# Mutations in a minibinder against a DUF5018 domain-containing protein

The target is a DUF5018 domain-containing protein from *Echinicola strongylocentroti*.

Target sequence: MDLSQYGDTAFLLDARLFRLEEADRQVWEEDGVVTGARRVFISEGAAVIDNDNFTATITISEENADYLSLLGITFTHRAMKIEPVGDAPRAGIPADFSDRSFVYTVHSADGTTHDWTVFVEVEGEGAGN

Starting binder sequence: MNEFLKKLKEKIDSSKSIQEVQESFDGEEFKFSKEDKEKMKELIEEMEEKFGVTADEPSGTLAEIVVVVYLN

Folding the sequences together gives this model.
Amino acid sequence: MDLSQYGDTAFLLDARLFRLEEADRQVWEEDGVVTGARRVFISEGAAVIDNDNFTATITISEENADYLSLLGITFTHRAMKIEPVGDAPRAGIPADFSDRSFVYTVHSADGTTHDWTVFVEVEGEGAGN
Amino acid sequence: MNEFLKKLKEKIDSSKSIQEVQESFDGEEFKFSKEDKEKMKELIEEMEEKFGVTADEPSGTLAEIVVVVYLN
Repeated sequence: MDLSQYGDTAFLLDARLFRLEEADRQVWEEDGVVTGARRVFISEGAAVIDNDNFTATITISEENADYLSLLGITFTHRAMKIEPVGDAPRAGIPADFSDRSFVYTVHSADGTTHDWTVFVEVEGEGAGN
Repeated sequence: MNEFLKKLKEKIDSSKSIQEVQESFDGEEFKFSKEDKEKMKELIEEMEEKFGVTADEPSGTLAEIVVVVYLN
């Protein structure tokens, strides 16, 4: 009915990146080939969240930059829904993060939305002046 | 008659959040065949549509299953 009493929850609390490692745990078997994978989170601490500009900045180490072509993203939030905009990678599904900037529409139960921009930074890049 | 797929469908339908679905599978080991692949992708899409994301927990058995399904 009137959802305004629940407040605006269209905010990201955190965002993390993971890479994949081969795992012994058998989850998938096809034509005699067994594929198991586990997530290895590579984010350097919590994302830097800017609630005024709706940005979340994830930092990874320079040594992990080689994995940008196949990472997954997860969000910590209390929103009703988070939708990728355009070609932004779907949460939980490995994809190419080489563009390092992605937009997600975050929906509150009260009908409010905010478009959040998620940035990926590689530690040490651009630090030299 | 894959029991995991039945359980997943029931939990998607009955749960109010993706966390409730994910908690239902904690500690379980799962093995899938290629016959399960399309049904699994269909259920993942249903989950994504209902909850807005496929998985948003840093760890969880269900999140690992989603990863493996889409790698293959």

All structures and outcomes here reflect a prediction model's view of the interface; none comes from a laboratory measurement.

## Phe30→Tyr/Lys34→Glu

For Phe30→Tyr/Lys34→Glu, the predicted outcome is a loss of affinity, so the starting binder remains the working design. Binder Phe30 grazes the target, while Lys34 lies against target Glu30 and forms a salt bridge with target Asp31. Glutamate could be repelled there, but the mutant cannot be placed reliably.

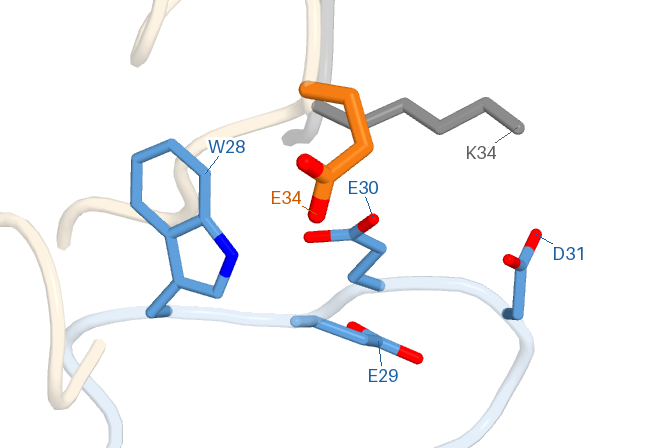
Lys34→Glu overlaid on the earlier pose, with the old side chain gray, the new one orange, and target Trp28, Glu29, Glu30 and Asp31 blue. In every panel, a dashed line is a polar contact in that particular model; the description keeps to bonds found in a majority of the models.

## Lys34→Glu/Ala55→Lys

Lys34→Glu/Ala55→Lys is expected to bind more loosely than the working design. The charge reversal recurs, now with a long lysine near target Ala91 and Gly92. Again no dependable pose emerges, and either mutation could be responsible.

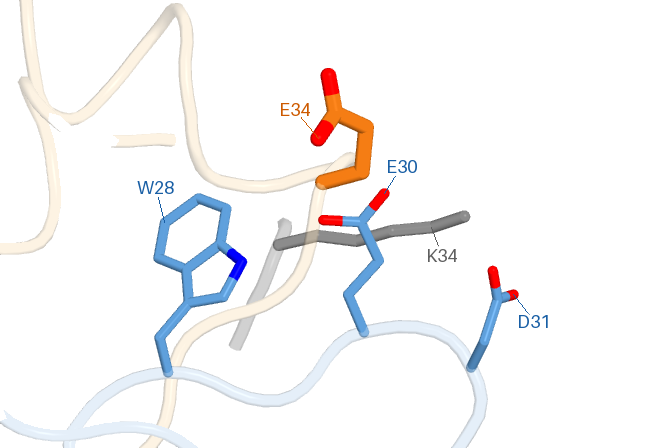
Lys34→Glu with target Trp28, Glu30 and Asp31.

## Pro58→Phe/Leu71→Tyr

By the model's reckoning, Pro58→Phe/Leu71→Tyr is a far stronger binder, and it becomes the working design. Leu71, in the binder's fourth helix, contacts target Leu20; tyrosine also reaches target Glu21, Glu22 and Ala37, plausibly because its ring and hydroxyl suit a partly polar surface. Phe58 gives up the loop proline's contacts with target Arg39 and Phe41, while binder Ala55 gains a backbone hydrogen bond to target Ala91. The mutations' contributions cannot be separated.

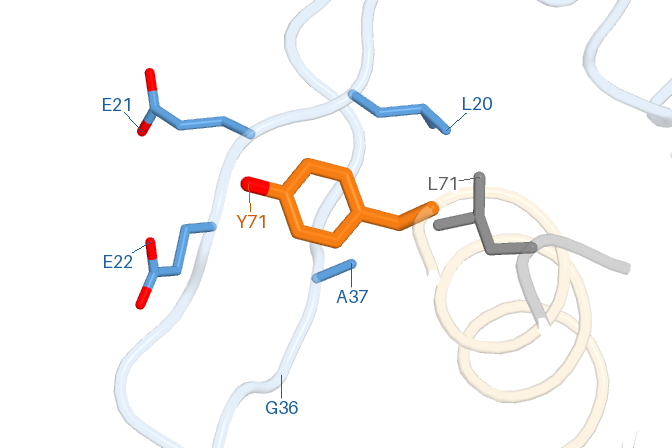
Leu71→Tyr with target Leu20, Glu21, Glu22 and Ala37.

## Phe32→Tyr/Glu64→Trp/Val66→Ile

For predicted binding, Phe32→Tyr/Glu64→Trp/Val66→Ile is detrimental. Binder loop residue 32 loses its backbone hydrogen bonds with target Val27 and Glu29 and its packing against target Trp28. In the fourth helix, Trp64 trades a salt bridge to target Arg25 for packing and a hydrogen bond to target Ala37, apparently too little compensation. Binder residue 66 stays peripheral.

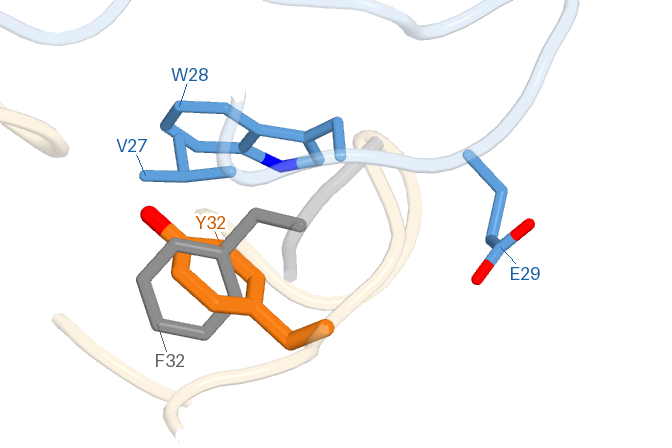
Phe32→Tyr with target Val27, Trp28 and Glu29.

## Glu64→Gly/Tyr70→Trp

Glu64→Gly/Tyr70→Trp is predicted to loosen binding. Either aromatic residue at binder position 70 rests on target Ile93 and Pro94, so the larger ring finds no new partner. Glycine removes the salt bridge to target Arg25 and may also destabilize the fourth helix.

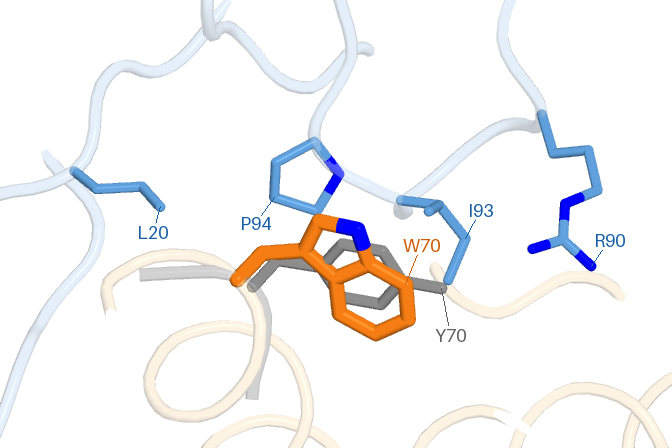
Tyr70→Trp with target Leu20, Arg90, Ile93 and Pro94.

## Asp56→Tyr

With Asp56→Tyr, the binder ranks far below the working design in predicted affinity. This loop aspartate hydrogen-bonds to the backbone of target Phe75, while its own backbone pairs with target Ala91. Tyrosine touches target Thr74 and Gly92 but loses these bonds, and binder Ala55 loses its backbone bond too. The short carboxylate appears to anchor the loop.

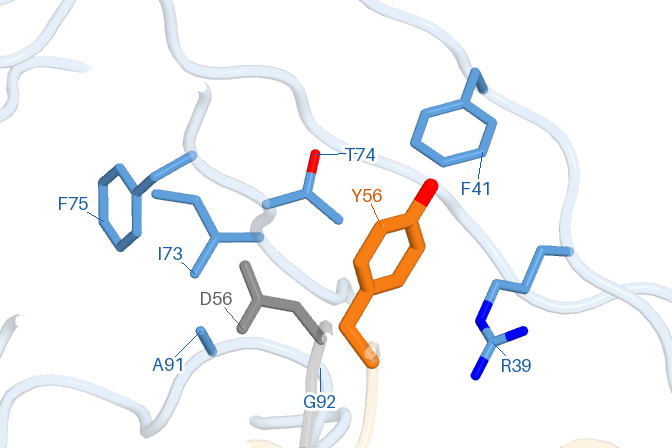
Asp56→Tyr with target Thr74, Phe75, Ala91 and Gly92.

## Asp56→Ser/Glu64→Ile

For Asp56→Ser/Glu64→Ile, the prediction is a large loss of affinity. Serine still touches target Ala91, but the hydrogen bonds of binder residues 55 and 56 disappear, suggesting that being small and polar is insufficient. Ile64 also forfeits the salt bridge to target Arg25.

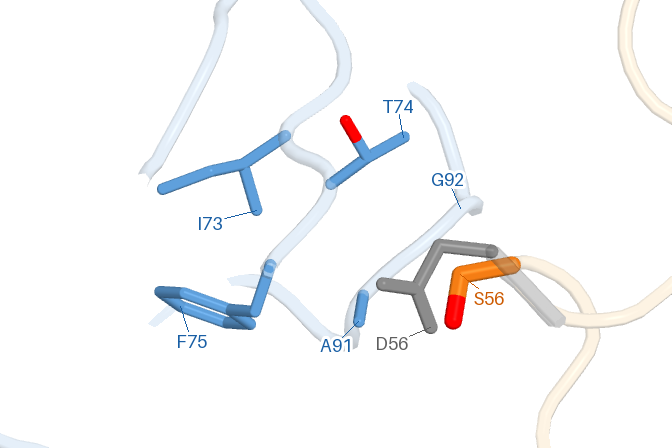
Asp56→Ser with target Thr74, Phe75 and Ala91.

## Thr54→Ser/Val67→Ala

Thr54→Ser/Val67→Ala is expected to bind more tightly and is carried forward. Ser54 has less contact with target Ala91 than the loop threonine has. Ala67, in the fourth helix, keeps target Ala37 and Arg38 but no longer reaches Phe18, Leu20 or Arg39. These reduced contacts do not explain the gain.

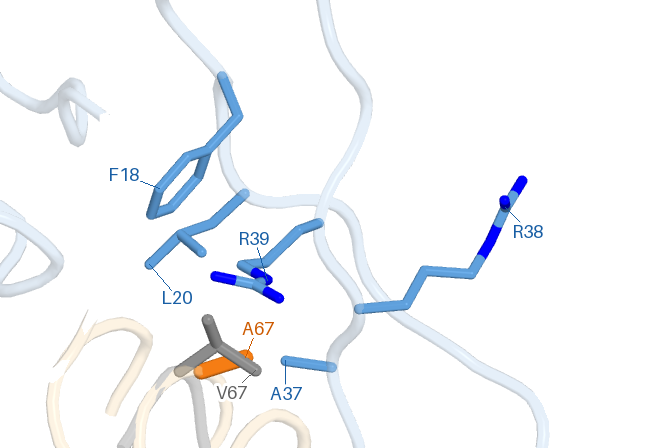
Val67→Ala with target Phe18, Leu20, Ala37, Arg38 and Arg39.

## Glu64→Asp/Ala67→Leu

In the model, Glu64→Asp/Ala67→Leu binds about as well as the working design, which is retained. Asp64 preserves the salt bridge to target Arg25, and Leu67 recovers contact with target Phe18, Leu20 and Arg39, without net benefit.

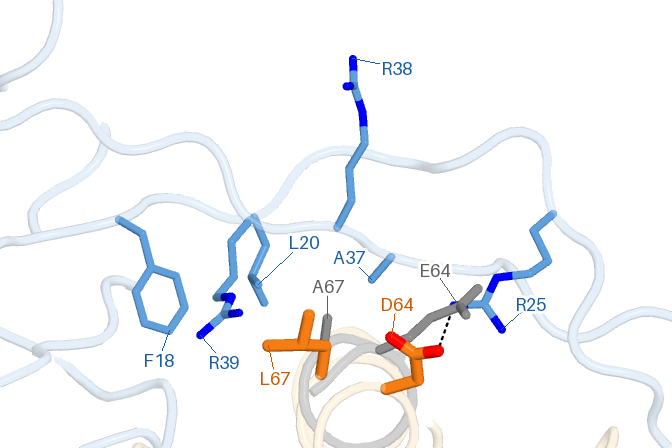
Ala67→Leu and Glu64→Asp with target Phe18, Leu20, Arg25 and Arg39.

## Glu29→Arg/Phe30→Leu/Glu48→Leu

For computed binding, Glu29→Arg/Phe30→Leu/Glu48→Leu is beneficial, and this mutant becomes the working design. Binder loop residues Arg29 and Leu30 only brush the target around Gln26, and Leu48, in the third helix, loses a salt bridge to target Arg90. The contacts offer no explanation, although shedding negative charge might suit this acidic target.

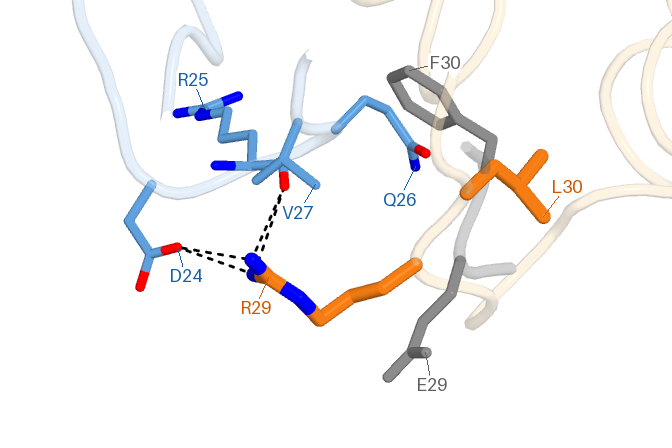
Phe30→Leu and Glu29→Arg with target Asp24, Arg25, Gln26 and Val27.

## Lys31→Asp/Asp56→Lys

Lys31→Asp/Asp56→Lys is predicted to make binding far looser. Neither new residue keeps a stable contact, and binder Ala55 lets go of target Ala91, Gly92 and Ile93. Since binder Lys31 is only marginally engaged beforehand, losing the Asp56 anchor is the likelier cause.

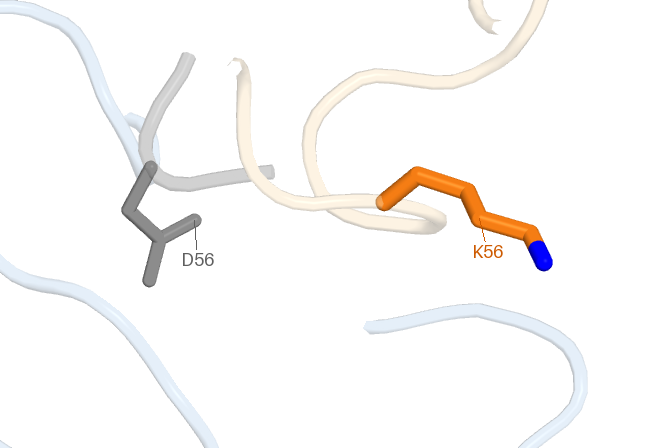
Asp56→Lys with the old binder overlaid on the new pose and no target residue near enough to draw.

## Lys37→Ile

With Lys37→Ile, the binder ranks above the working design in predicted affinity and replaces it. This third-helix lysine has no persistent contact by now, and isoleucine merely skims target Val34. Nearby, binder Ser33 gains packing against target Trp28, and binder Lys34 against target Gly32. The benefit may therefore be indirect, with the hydrophobic side chain settling the neighbouring segment.

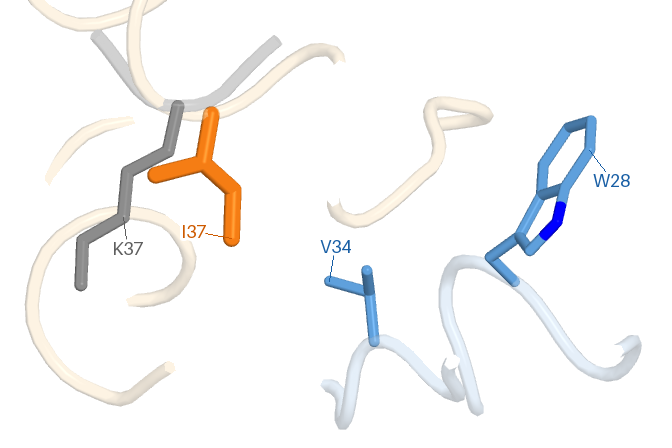
Lys37→Ile with target Trp28 and Val34.

## Arg29→Pro/Lys34→Glu

For Arg29→Pro/Lys34→Glu, the computed outcome is lower affinity. Proline relieves a like-charge approach to target Arg25 but sacrifices the packing against it. Binder residue 34 leaves target Gly32, and binder Ser33 leaves target Trp28. Both a constrained loop and added negative charge could contribute.

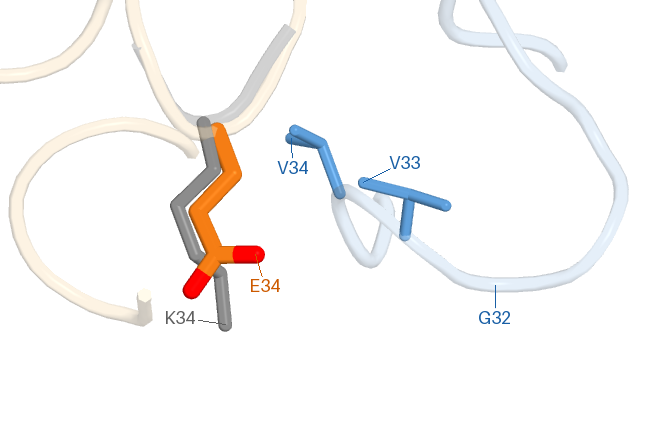
Lys34→Glu with target Gly32, Val33 and Val34.

## Ala55→Tyr

Ala55→Tyr is expected to bind far more loosely than the working design. Alanine fits against target Gly92 and Ile93 while its backbone bonds to target Ala91. Tyrosine keeps only the Gly92 contact, probably because its bulk holds the backbones apart.

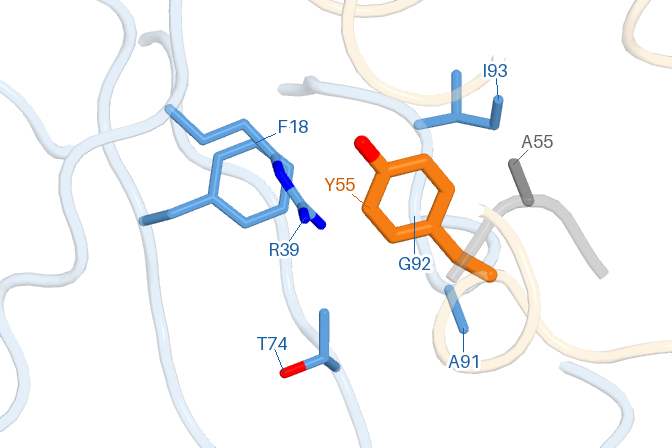
Ala55→Tyr with target Ala91, Gly92 and Ile93.

## Ala67→Val

By the model's estimate, Ala67→Val binds about as well as the working design, and alanine stays. Valine adds contact with target Leu20 and Arg39 to no evident advantage. This reversion hints that the earlier gain owes more to binder Ser54, although the surrounding sequence has since changed.

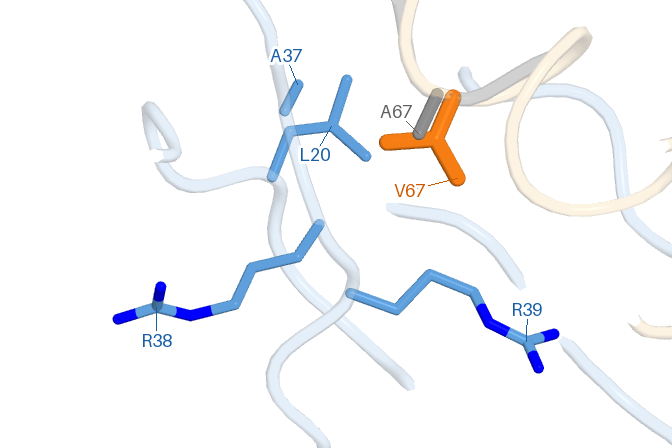
Ala67→Val with target Leu20, Ala37, Arg38 and Arg39.

## Phe32→Tyr/Ser33→Thr/Asn72→Gln

For modelled binding, Phe32→Tyr/Ser33→Thr/Asn72→Gln is detrimental. Binder residues 30, 32 and 68 all lose target Val27, and Thr33 loses target Trp28. Terminal Gln72 keeps the hydrogen bond to the backbone of target Thr35, though not the packing. Withdrawal from the hydrophobic Val27–Trp28 patch is a plausible cause.

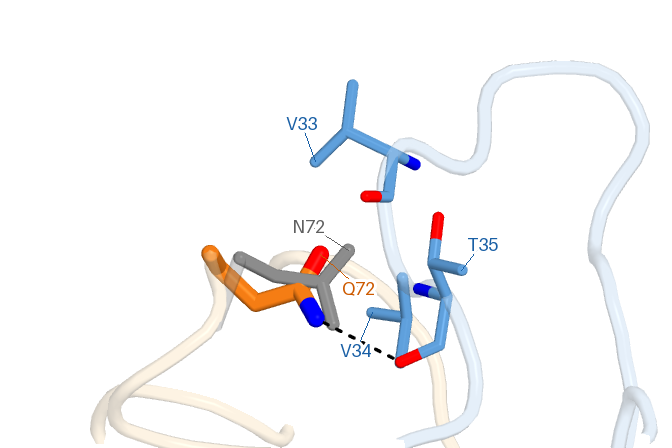
Asn72→Gln with target Val33, Val34 and Thr35.

## Asn2→Tyr

Asn2→Tyr is predicted to make a looser binder. Asparagine, near the binder's amino terminus, only grazes target Trp28, and tyrosine makes no lasting contact. So small a change leaves the loss unexplained.

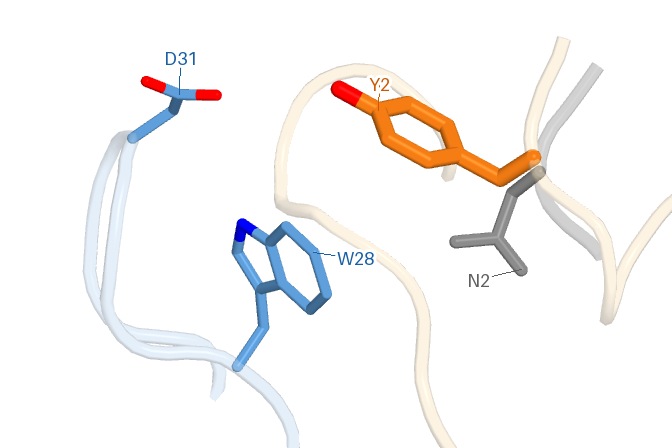
Asn2→Tyr with target Trp28 and Asp31.

## Glu45→Asp/Tyr71→Thr

With Glu45→Asp/Tyr71→Thr, predicted binding falls far below that of the working design. Asp45 maintains the third helix's salt bridge to target Arg90. Thr71 keeps target Ala37 but cannot reach Leu20, Glu22 or Thr35, which points to the missing ring without isolating it.

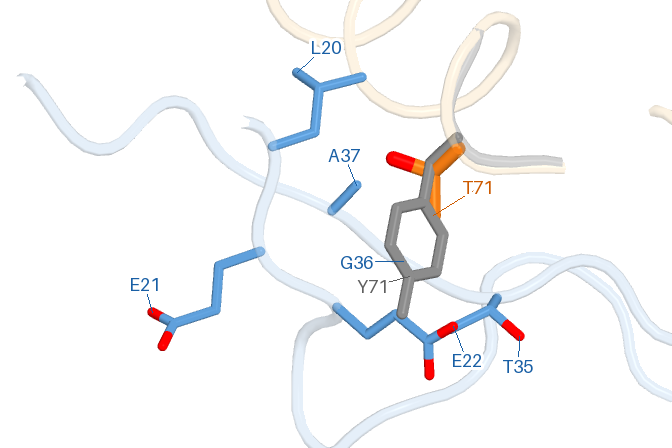
Tyr71→Thr with target Leu20, Glu22, Thr35 and Ala37.

## Phe32→Tyr/Glu45→Tyr/Asp56→Thr

For Phe32→Tyr/Glu45→Tyr/Asp56→Thr, the predicted outcome is a large loss of affinity. Thr56 still lies against target Thr74 and Ala91 but lacks aspartate's hydrogen bonds. Tyr45 replaces the salt bridge to target Arg90 with packing, and Tyr32 eases away from target Val27. Each may contribute.

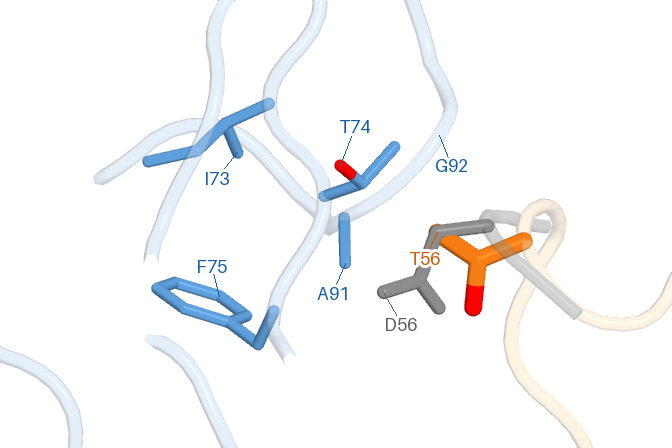
Asp56→Thr with target Thr74, Phe75 and Ala91.

## The resulting design and the target's preferences

The best design is the one reached with Lys37→Ile. Relative to the start it carries Glu29→Arg/Phe30→Leu/Lys37→Ile/Glu48→Leu/Thr54→Ser/Pro58→Phe/Val67→Ala/Leu71→Tyr, and it is predicted to bind far better, through a confidently modelled interface.

Final binder sequence: MNEFLKKLKEKIDSSKSIQEVQESFDGERLKFSKEDIEKMKELIEEMLEKFGVSADEFSGTLAEIVAVVYYN

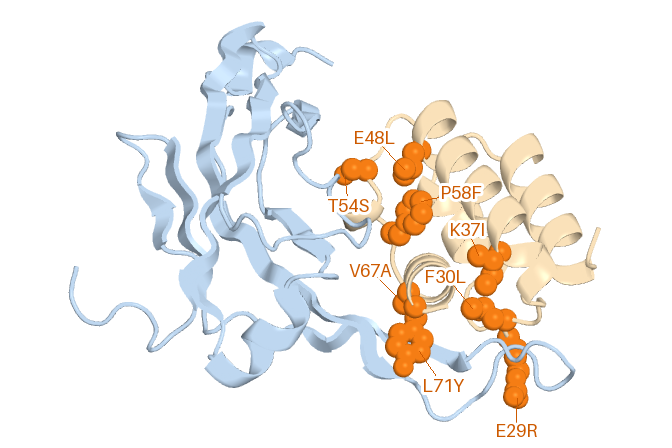
The final complex, with the target pale blue, the binder pale orange, and side chains that differ from the start as orange spheres.

The predictions favor a binder loop that pairs closely with the backbone of target Ala91, with a small alanine at 55 and an aspartate at 56 that bonds to target Phe75. Every mutant lacking that aspartate fares far worse. They also favor a fourth helix with Tyr71 spread over the target's strands around Leu20 and Ala37, Tyr70 against target Ile93 and Pro94, and Val68 against target Val27. Binder position 67 appears to tolerate alanine, valine or leucine.

Around this core, the favored binder keeps Leu30, Phe32 and Ser33 against target Val27 and Trp28, carries isoleucine at 37, and retains acidic residues at 45 and 64, which can pair with target Arg90 and Arg25 respectively. The predictions argue against bulk at binder position 55, replacing Asp56, tyrosine at 2 and, probably, shrinking Tyr71. Glutamate at 34 and tyrosine at 32 also repeatedly accompany weaker predicted binding, although neither is tested alone.